# Fitting a helical minibinder to a TIGR03067 domain

The site on this TIGR03067 domain-containing protein from Planctomycetota posed a mixed chemical problem: its strands presented hydrophobic side chains, while the surrounding loops carried charges of both signs. A 94-residue minibinder had to accommodate both.

Target sequence: MRALLILSMLAVVVPDREDQTPKEKAKPIQQQILCDWQLVQSVRGGRPDHQKDAMDAVLTFTAGEIQITENGKRQDRDDAVYTLDLTKKPVAIDITPKRGNERKIEGILKLEGDQLTICFTLDGPRPTEFTTRGEKVIALMQLRRIKK

Starting binder: MNIRRVIRSILREVEELIRELERRGREFFFLQMMVEFLYEDLIDEIREFFRRRGGSGLEDLYDDDDDDFDDEEDEELVRSLREYLSAFRRLILN

Folding the sequences together gives this model.
């Protein structure tokens, strides 16, 4: 009776599991963000933006640059440079427009699969958590990866 | 002091700042987004204030009733709206 038949379980388990592969193939975050991102939702003061038609935007990340297509149109004035600081928790991002006013955007970001969240301010200091509650000059963007 | 006049005065200052920003032409995406959000929040707060007082919303701002500005809710609203005005100044004048 203690001779529990475990044989059928042992034959199924081990060699054909590929659960290990995703961890070995993970790209660093600065590579994973290099694609197009659809703006899905933006939040300020804990409330989602109710003007959904005005926020049809795609953010294109390349190495060190962001381009923005709003309502199907790209404008050079929205071109920006960015840097990441991976030594910070949350990961820090700085965004600076390439044209016009040189106001630096200070933010944090996190990547969760195909979802990128950026929380930022134009009037420091950098946010320390992914919330806009209690701060009038902090915004949060929720983005979805556009797969090609 | 008339609460409606104070609200209208603050709103006028905010709208002048937005017009100044618009005179600069199309703004950087992130600035435009923040300013639009902040304005929506400001308008929602005014609308909710009048709805709590039995009104129908923003239309009550231009009502000719001259209620005295003399309770803590009125003072709290004005303080909040001045914080909005300060935020607009920091975003637009810097």

All structures and binding effects described here were computed, and none was measured. Mutations were always in the binder, and the contact partners named are the target's.

## Step 1

The p.Phe29Leu, p.Glu83Leu variant was predicted to bind much less tightly than the starting design, which remained the current lead. Binder Phe29 had spanned target Met55, Ala57, Ile68, Glu70 and Asp78; leucine kept the backbone hydrogen bond to Asp78 but packed only against Met55 and Ile68. Leu83 still met Lys136, making the missing ring the likelier cause, though neither mutation was isolated.

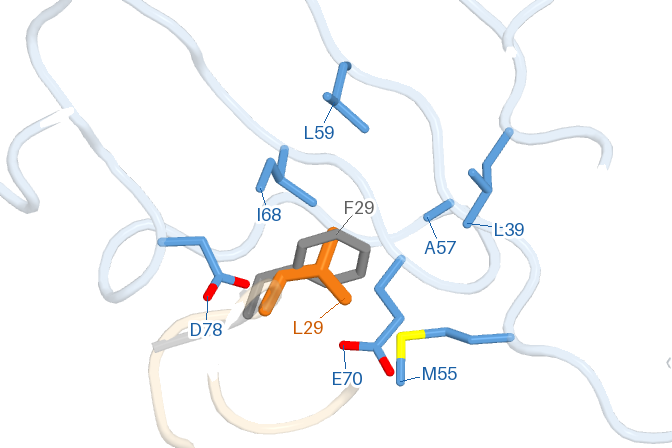
The p.Phe29Leu site, with the old side chain gray, the new one orange and target residues including Met55, Ile68 and Asp78 blue. Here and below, any dashes link polar atoms that lie close in one sampled model; the text goes by what most predictions agree on, which may be fewer bonds.

## Step 2

The mutation p.Leu91Met was expected to leave affinity about the same. Methionine preserved the packing against target Leu122 but lost a backbone hydrogen bond to Arg103, apparently at little cost. It was not kept.

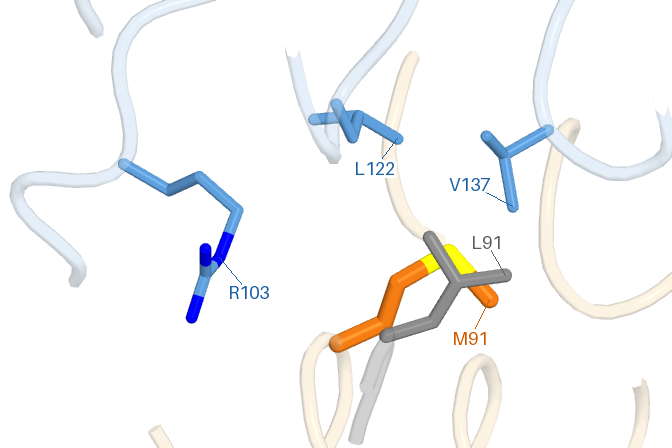
The p.Leu91Met site with target Arg103, Leu122 and Val137.

## Step 3

Against the current lead, p.Phe30Arg likely lost heavily on binding and was discarded. Phe30 had nestled among target Ile68, Ile95, Ile105, Phe120 and Met141. The variant could not be placed reliably, presumably because this hydrophobic pocket offered nothing to compensate a buried charge.

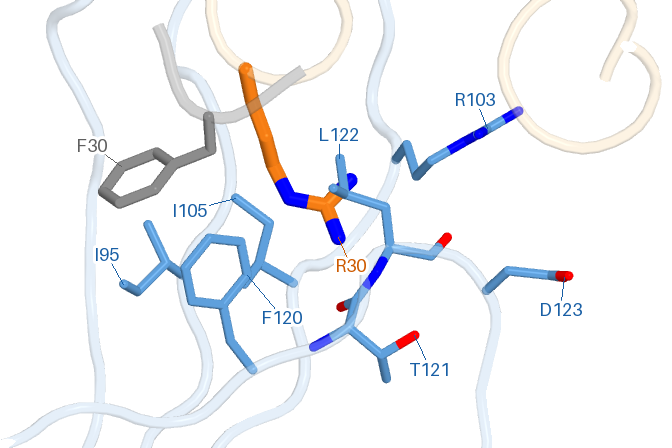
The p.Phe30Arg variant laid onto the earlier pose, near target Ile95, Ile105 and Phe120.

## Step 4

With p.Leu31Lys and p.Tyr84Leu, the modelled complex was about as tight as before, so the current lead stood. Lys31 gained a salt bridge to target Glu102, and Leu84 rested against Lys136 as tyrosine had. Small losses, including binder Leu38's contact with Lys136, may have offset the gain.

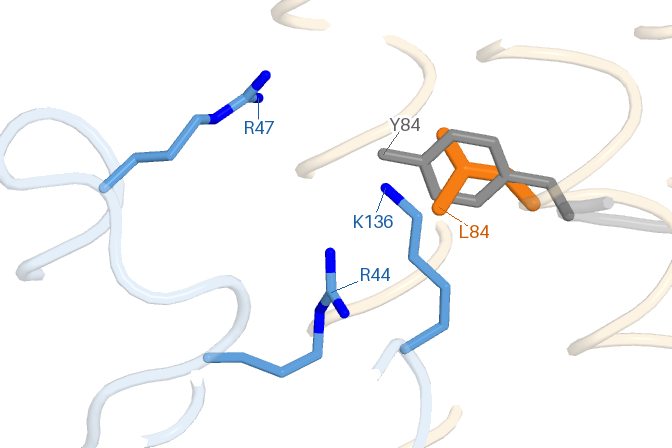
The p.Tyr84Leu site with target Arg44, Arg47 and Lys136.

## Step 5

Together, p.Glu27Pro and p.Leu91Lys were expected to lower affinity and were dropped. Position 27 only grazed the target either way, while Lys91 hydrogen-bonded to the Leu122 backbone and reached Asp123. Binder Phe30 lost Ile68, but the contacts gave no clear explanation.

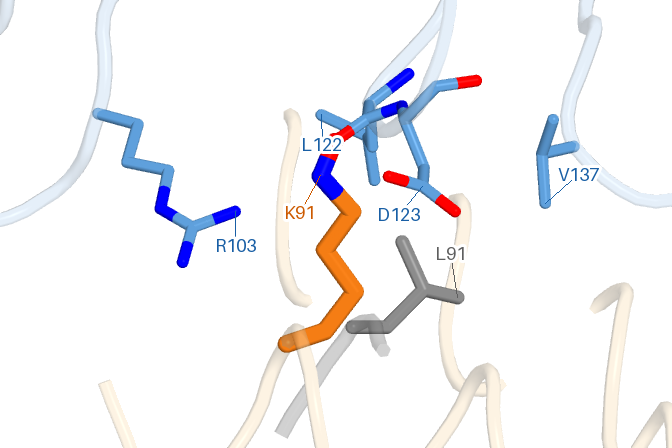
The p.Leu91Lys site with target Arg103, Leu122 and Asp123.

## Step 6

The mutation p.Asp41Asn won on predicted binding and gave a new lead. It surrendered a salt bridge to target Arg44, and the asparagine merely brushed Thr132. However, the binder shifted, bringing its Phe29 against Leu59 and its Phe37 against Thr132 and Leu140. The benefit may have come from that repacking.

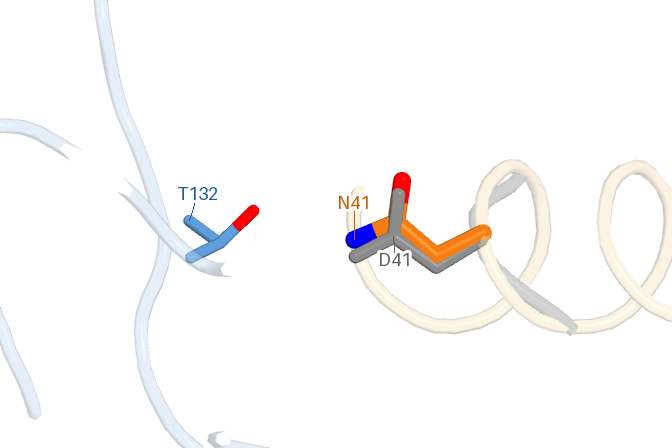
The p.Asp41Asn site near target Thr132, with the old binder laid onto the new pose.

## Step 7

The p.Arg26Glu, p.Phe28His variant was predicted to bind more tightly and became the current lead. Arg26 had lain against target Arg77, so glutamate may have relieved repulsion despite making little contact. His28 kept Pro97 but released Asp78 and Ile105, while binder Glu15 and Ile18 in helix 1 gained Pro48. Neither mutation could be credited alone.

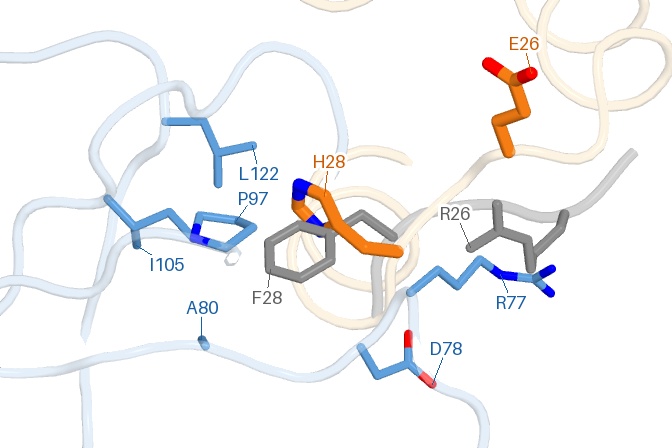
The p.Phe28His and p.Arg26Glu sites with target Arg77, Asp78 and Pro97.

## Step 8

The mutation p.Ala87Met was expected to lower affinity sharply and was rejected. Alanine had scarcely reached target Val137; methionine packed against both it and Lys136, but binder helix 1 lost Pro48. The long side chain may have disturbed the seating, though the contacts did not explain so large a penalty.

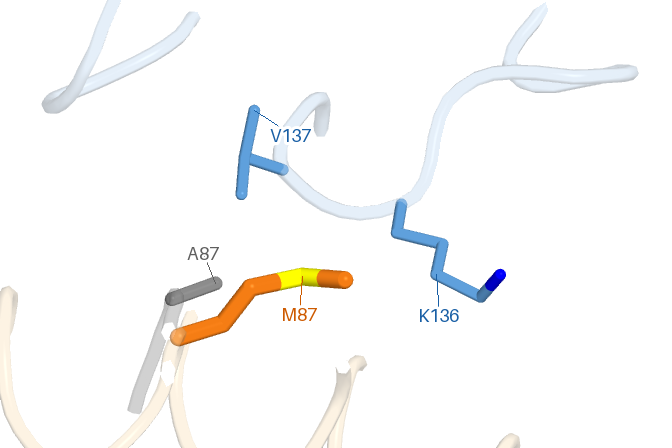
The p.Ala87Met site with target Lys136 and Val137.

## Step 9

Combined, p.Met33Arg, p.Arg90Leu and p.Leu91His likely tied on binding with the current lead, which stayed. In a shifted pose, Arg33 retained methionine's contact with target Met141. Leu90 gave up the salt bridge to Asp123 and the backbone hydrogen bond to Arg103, but His91 hydrogen-bonded to both partners, perhaps compensating.

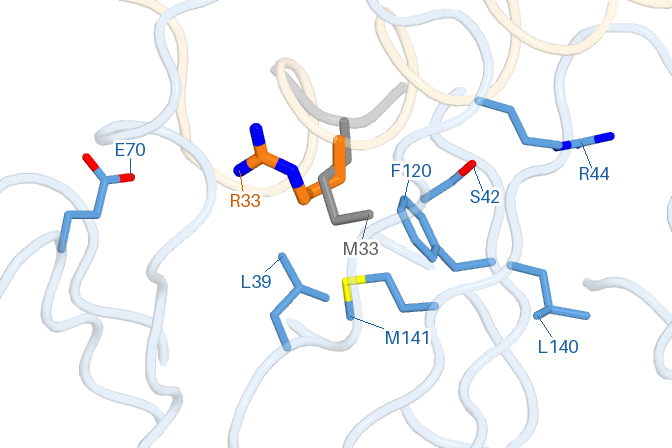
The p.Met33Arg site with target Glu70, Phe120 and Met141.

## Step 10

The complex carrying p.Met34Leu, p.Glu36Asn and p.Phe37Pro was computed to be weaker, and none was kept. Leu34 lost target Thr121 and Leu122, Asn36 lost salt bridges to Arg44 and Arg47, and Pro37 traded Thr132, Ala139 and Leu140 for Arg44 as the binder moved. Proline may also have strained helix 2.

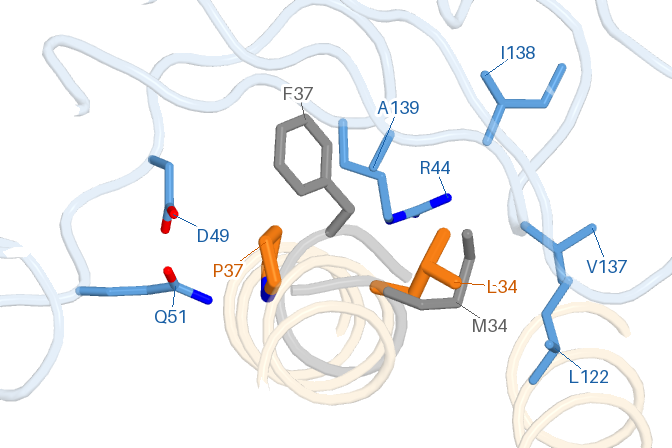
The p.Met34Leu and p.Phe37Pro sites with target Arg44, Leu122 and Ala139.

## Step 11

Jointly, p.Glu15Leu, p.Leu38Trp and p.Glu40Asp were expected to reduce affinity and were set aside. Leu15 added target Arg47, Trp38 lost Lys136, and Asp40 exchanged a salt bridge with Lys52 for hydrogen bonds to the Arg44 and Gly45 backbone. These mixed changes singled out no culprit.

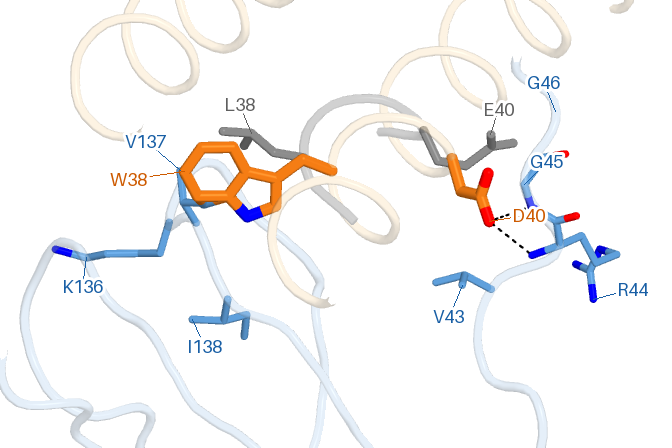
The p.Glu40Asp and p.Leu38Trp sites with target Arg44, Gly45, Lys136 and Val137.

## Step 12

Against the current lead, p.Glu27Asn likely lost on binding and was not adopted. Glutamate had made a salt bridge to target Arg47 and a backbone hydrogen bond to Arg77. Neutral asparagine kept neither, suggesting that the acid was useful in this pose.

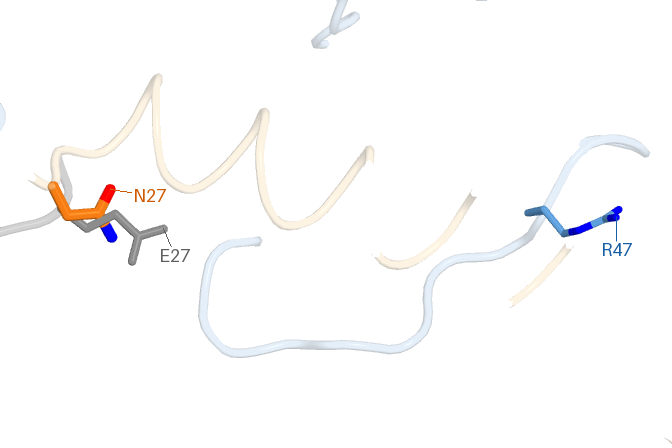
The p.Glu27Asn site with target Arg47.

## Step 13

The p.Phe37Met, p.Glu40Phe variant was predicted to bind less tightly and was discarded. Met37 held target Thr132 and Ala139 but lost Leu140. Phe40 forfeited the Lys52 salt bridge and found no stable partner, probably leaving its ring exposed. Either change could have contributed.

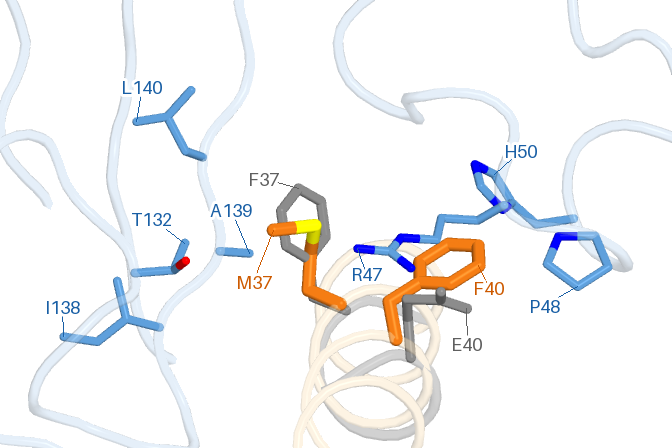
The p.Phe37Met and p.Glu40Phe sites with target Thr132, Ala139 and Leu140.

## Step 14

Together, p.Glu36Asn, p.Phe37Met and p.Ala87Ile were expected to raise affinity, and all were carried forward. Asn36 lost its salt bridges to target Arg44 and Arg47, but the binder resettled with Met37 against Ser42, Arg44, Asp49 and Ala139, and Ile87 against Asp123, Lys136 and Val137. Binder His28 also gained Asp78.

Asn36 and Met37 had each appeared in losing combinations, so context probably mattered. Branched isoleucine may have fitted where methionine had not, though it was never tested alone. Target Pro48 was released here too, suggesting that contact was dispensable.

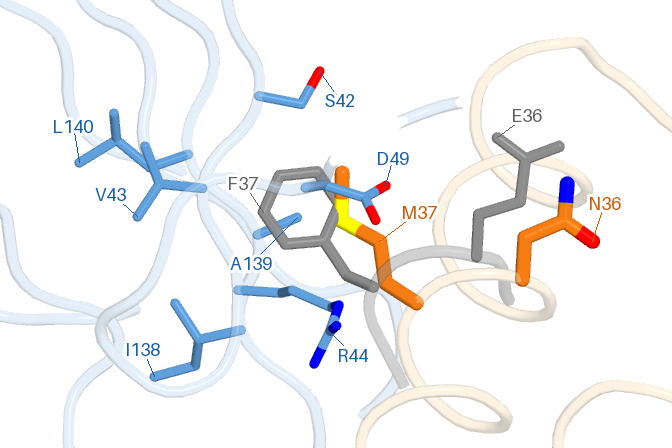
The p.Phe37Met and p.Glu36Asn sites with target Ser42, Arg44, Asp49 and Ala139.

## Step 15

The pair p.Phe29Leu and p.Arg90His lost by a wide margin on predicted binding, leaving the current lead in place. Leu29 again shed packing against target Ala57, Glu70 and Asp78, while His90 lost the bonds to Arg103 and Asp123. The echo of step 1 implicated the ring without isolating it.

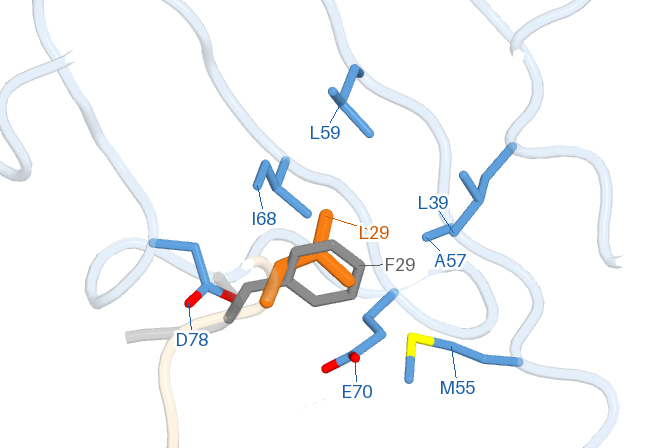
The p.Phe29Leu site with target Met55, Ala57, Glu70 and Asp78.

## Step 16

The p.Asp44Glu complex was modelled as much weaker, and aspartate was retained. Binder Asp44 had formed salt bridges with target Arg44 and Arg47. Glutamate held neither, the pose moved, and binder Met37 and Asn41 lost interactions with target Arg44. Since the charge was unchanged, the extra methylene presumably spoiled the geometry.

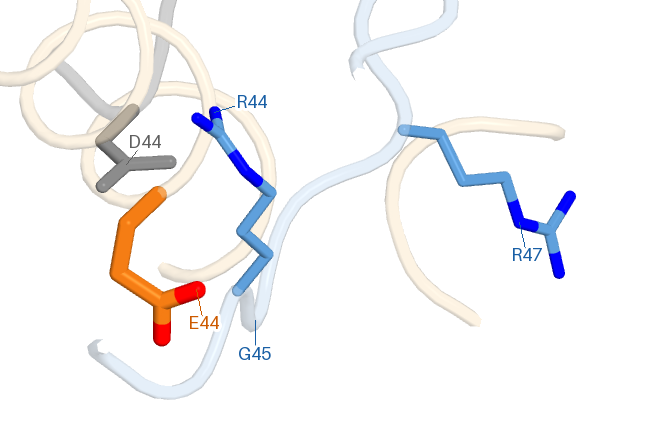
The p.Asp44Glu site with target Arg44, Gly45 and Arg47.

## Step 17

Combining p.Met37Tyr with p.Ile87Met was expected to lower affinity greatly, and neither was kept. Tyr37 left target Ser42, Arg44 and Asp49 for Val43, Thr132 and Leu140, while Met87 retained only Val137. In the displaced binder, His28 lost Asp78 and Phe29 lost Glu70, suggesting that the cost spread across the interface.

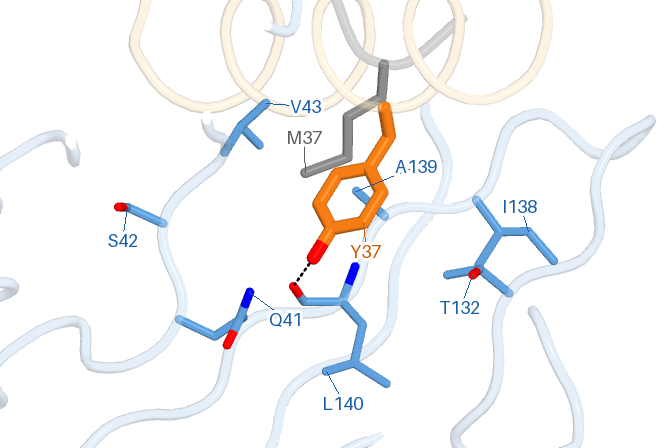
The p.Met37Tyr site with target Val43, Thr132, Ala139 and Leu140.

## Step 18

Against the current lead, p.Leu31Val with p.Arg90Ser likely lost heavily on binding and was rejected. Val31 still met target Leu122, whereas Ser90 lost the Asp123 salt bridge and the backbone hydrogen bond to Arg103. That pointed toward position 90, this time without a binder His91 to compensate, although valine could have contributed.

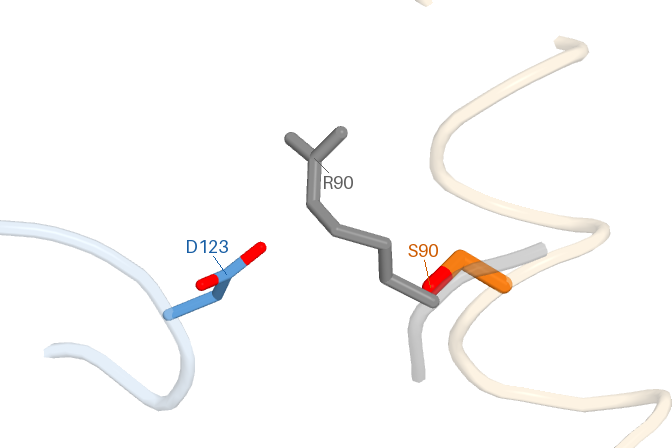
The p.Arg90Ser site with target Asp123.

## What the target wanted

The best design emerged at step 14 and carried p.Arg26Glu, p.Phe28His, p.Glu36Asn, p.Phe37Met, p.Asp41Asn and p.Ala87Ile. It was predicted to bind far better than the start, with a confidently modelled interface.

Final binder: MNIRRVIRSILREVEELIRELERRGEEHFFLQMMVNMLYENLIDEIREFFRRRGGSGLEDLYDDDDDDFDDEEDEELVRSLREYLSIFRRLILN

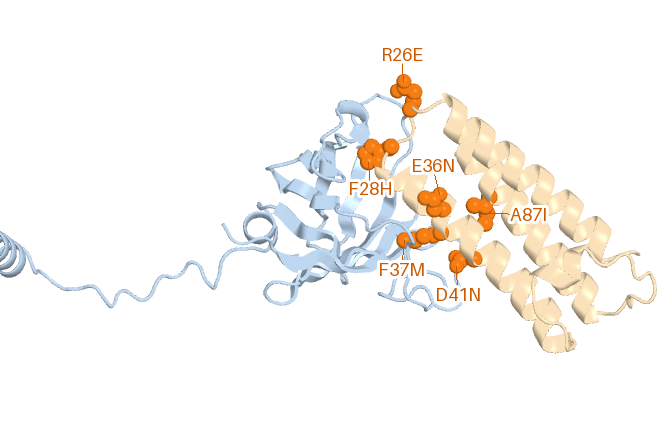
The final complex, with the target pale blue, the binder pale orange and side chains differing from the start as orange spheres.

The predictions favored a hydrophobic core on binder helix 2: phenylalanines at 29 and 30 against the target's strands, supported by Met33 and Met34 around target Phe120. Beside that core, they favored binder Met37 and Ile87 in combination with Asn36, and the Glu26 and His28 pair in the loop.

At the rim, they favored neutral Asn41 and short, acidic Asp44 on the binder facing target Arg44, with the acid also reaching Arg47. They also favored a polar partner for target Arg103 and Asp123, supplied by binder Arg90 or, in one tied variant, His91.

They disfavored arginine at binder position 30, glutamate at 44, methionine at 87 and, less strongly, asparagine at 27. On the evidence of combined mutations, they also disfavored shrinking Phe29 or removing Arg90 without compensation. Added contacts alone were a poor guide to predicted affinity, which seemed to depend on how the whole binder settled.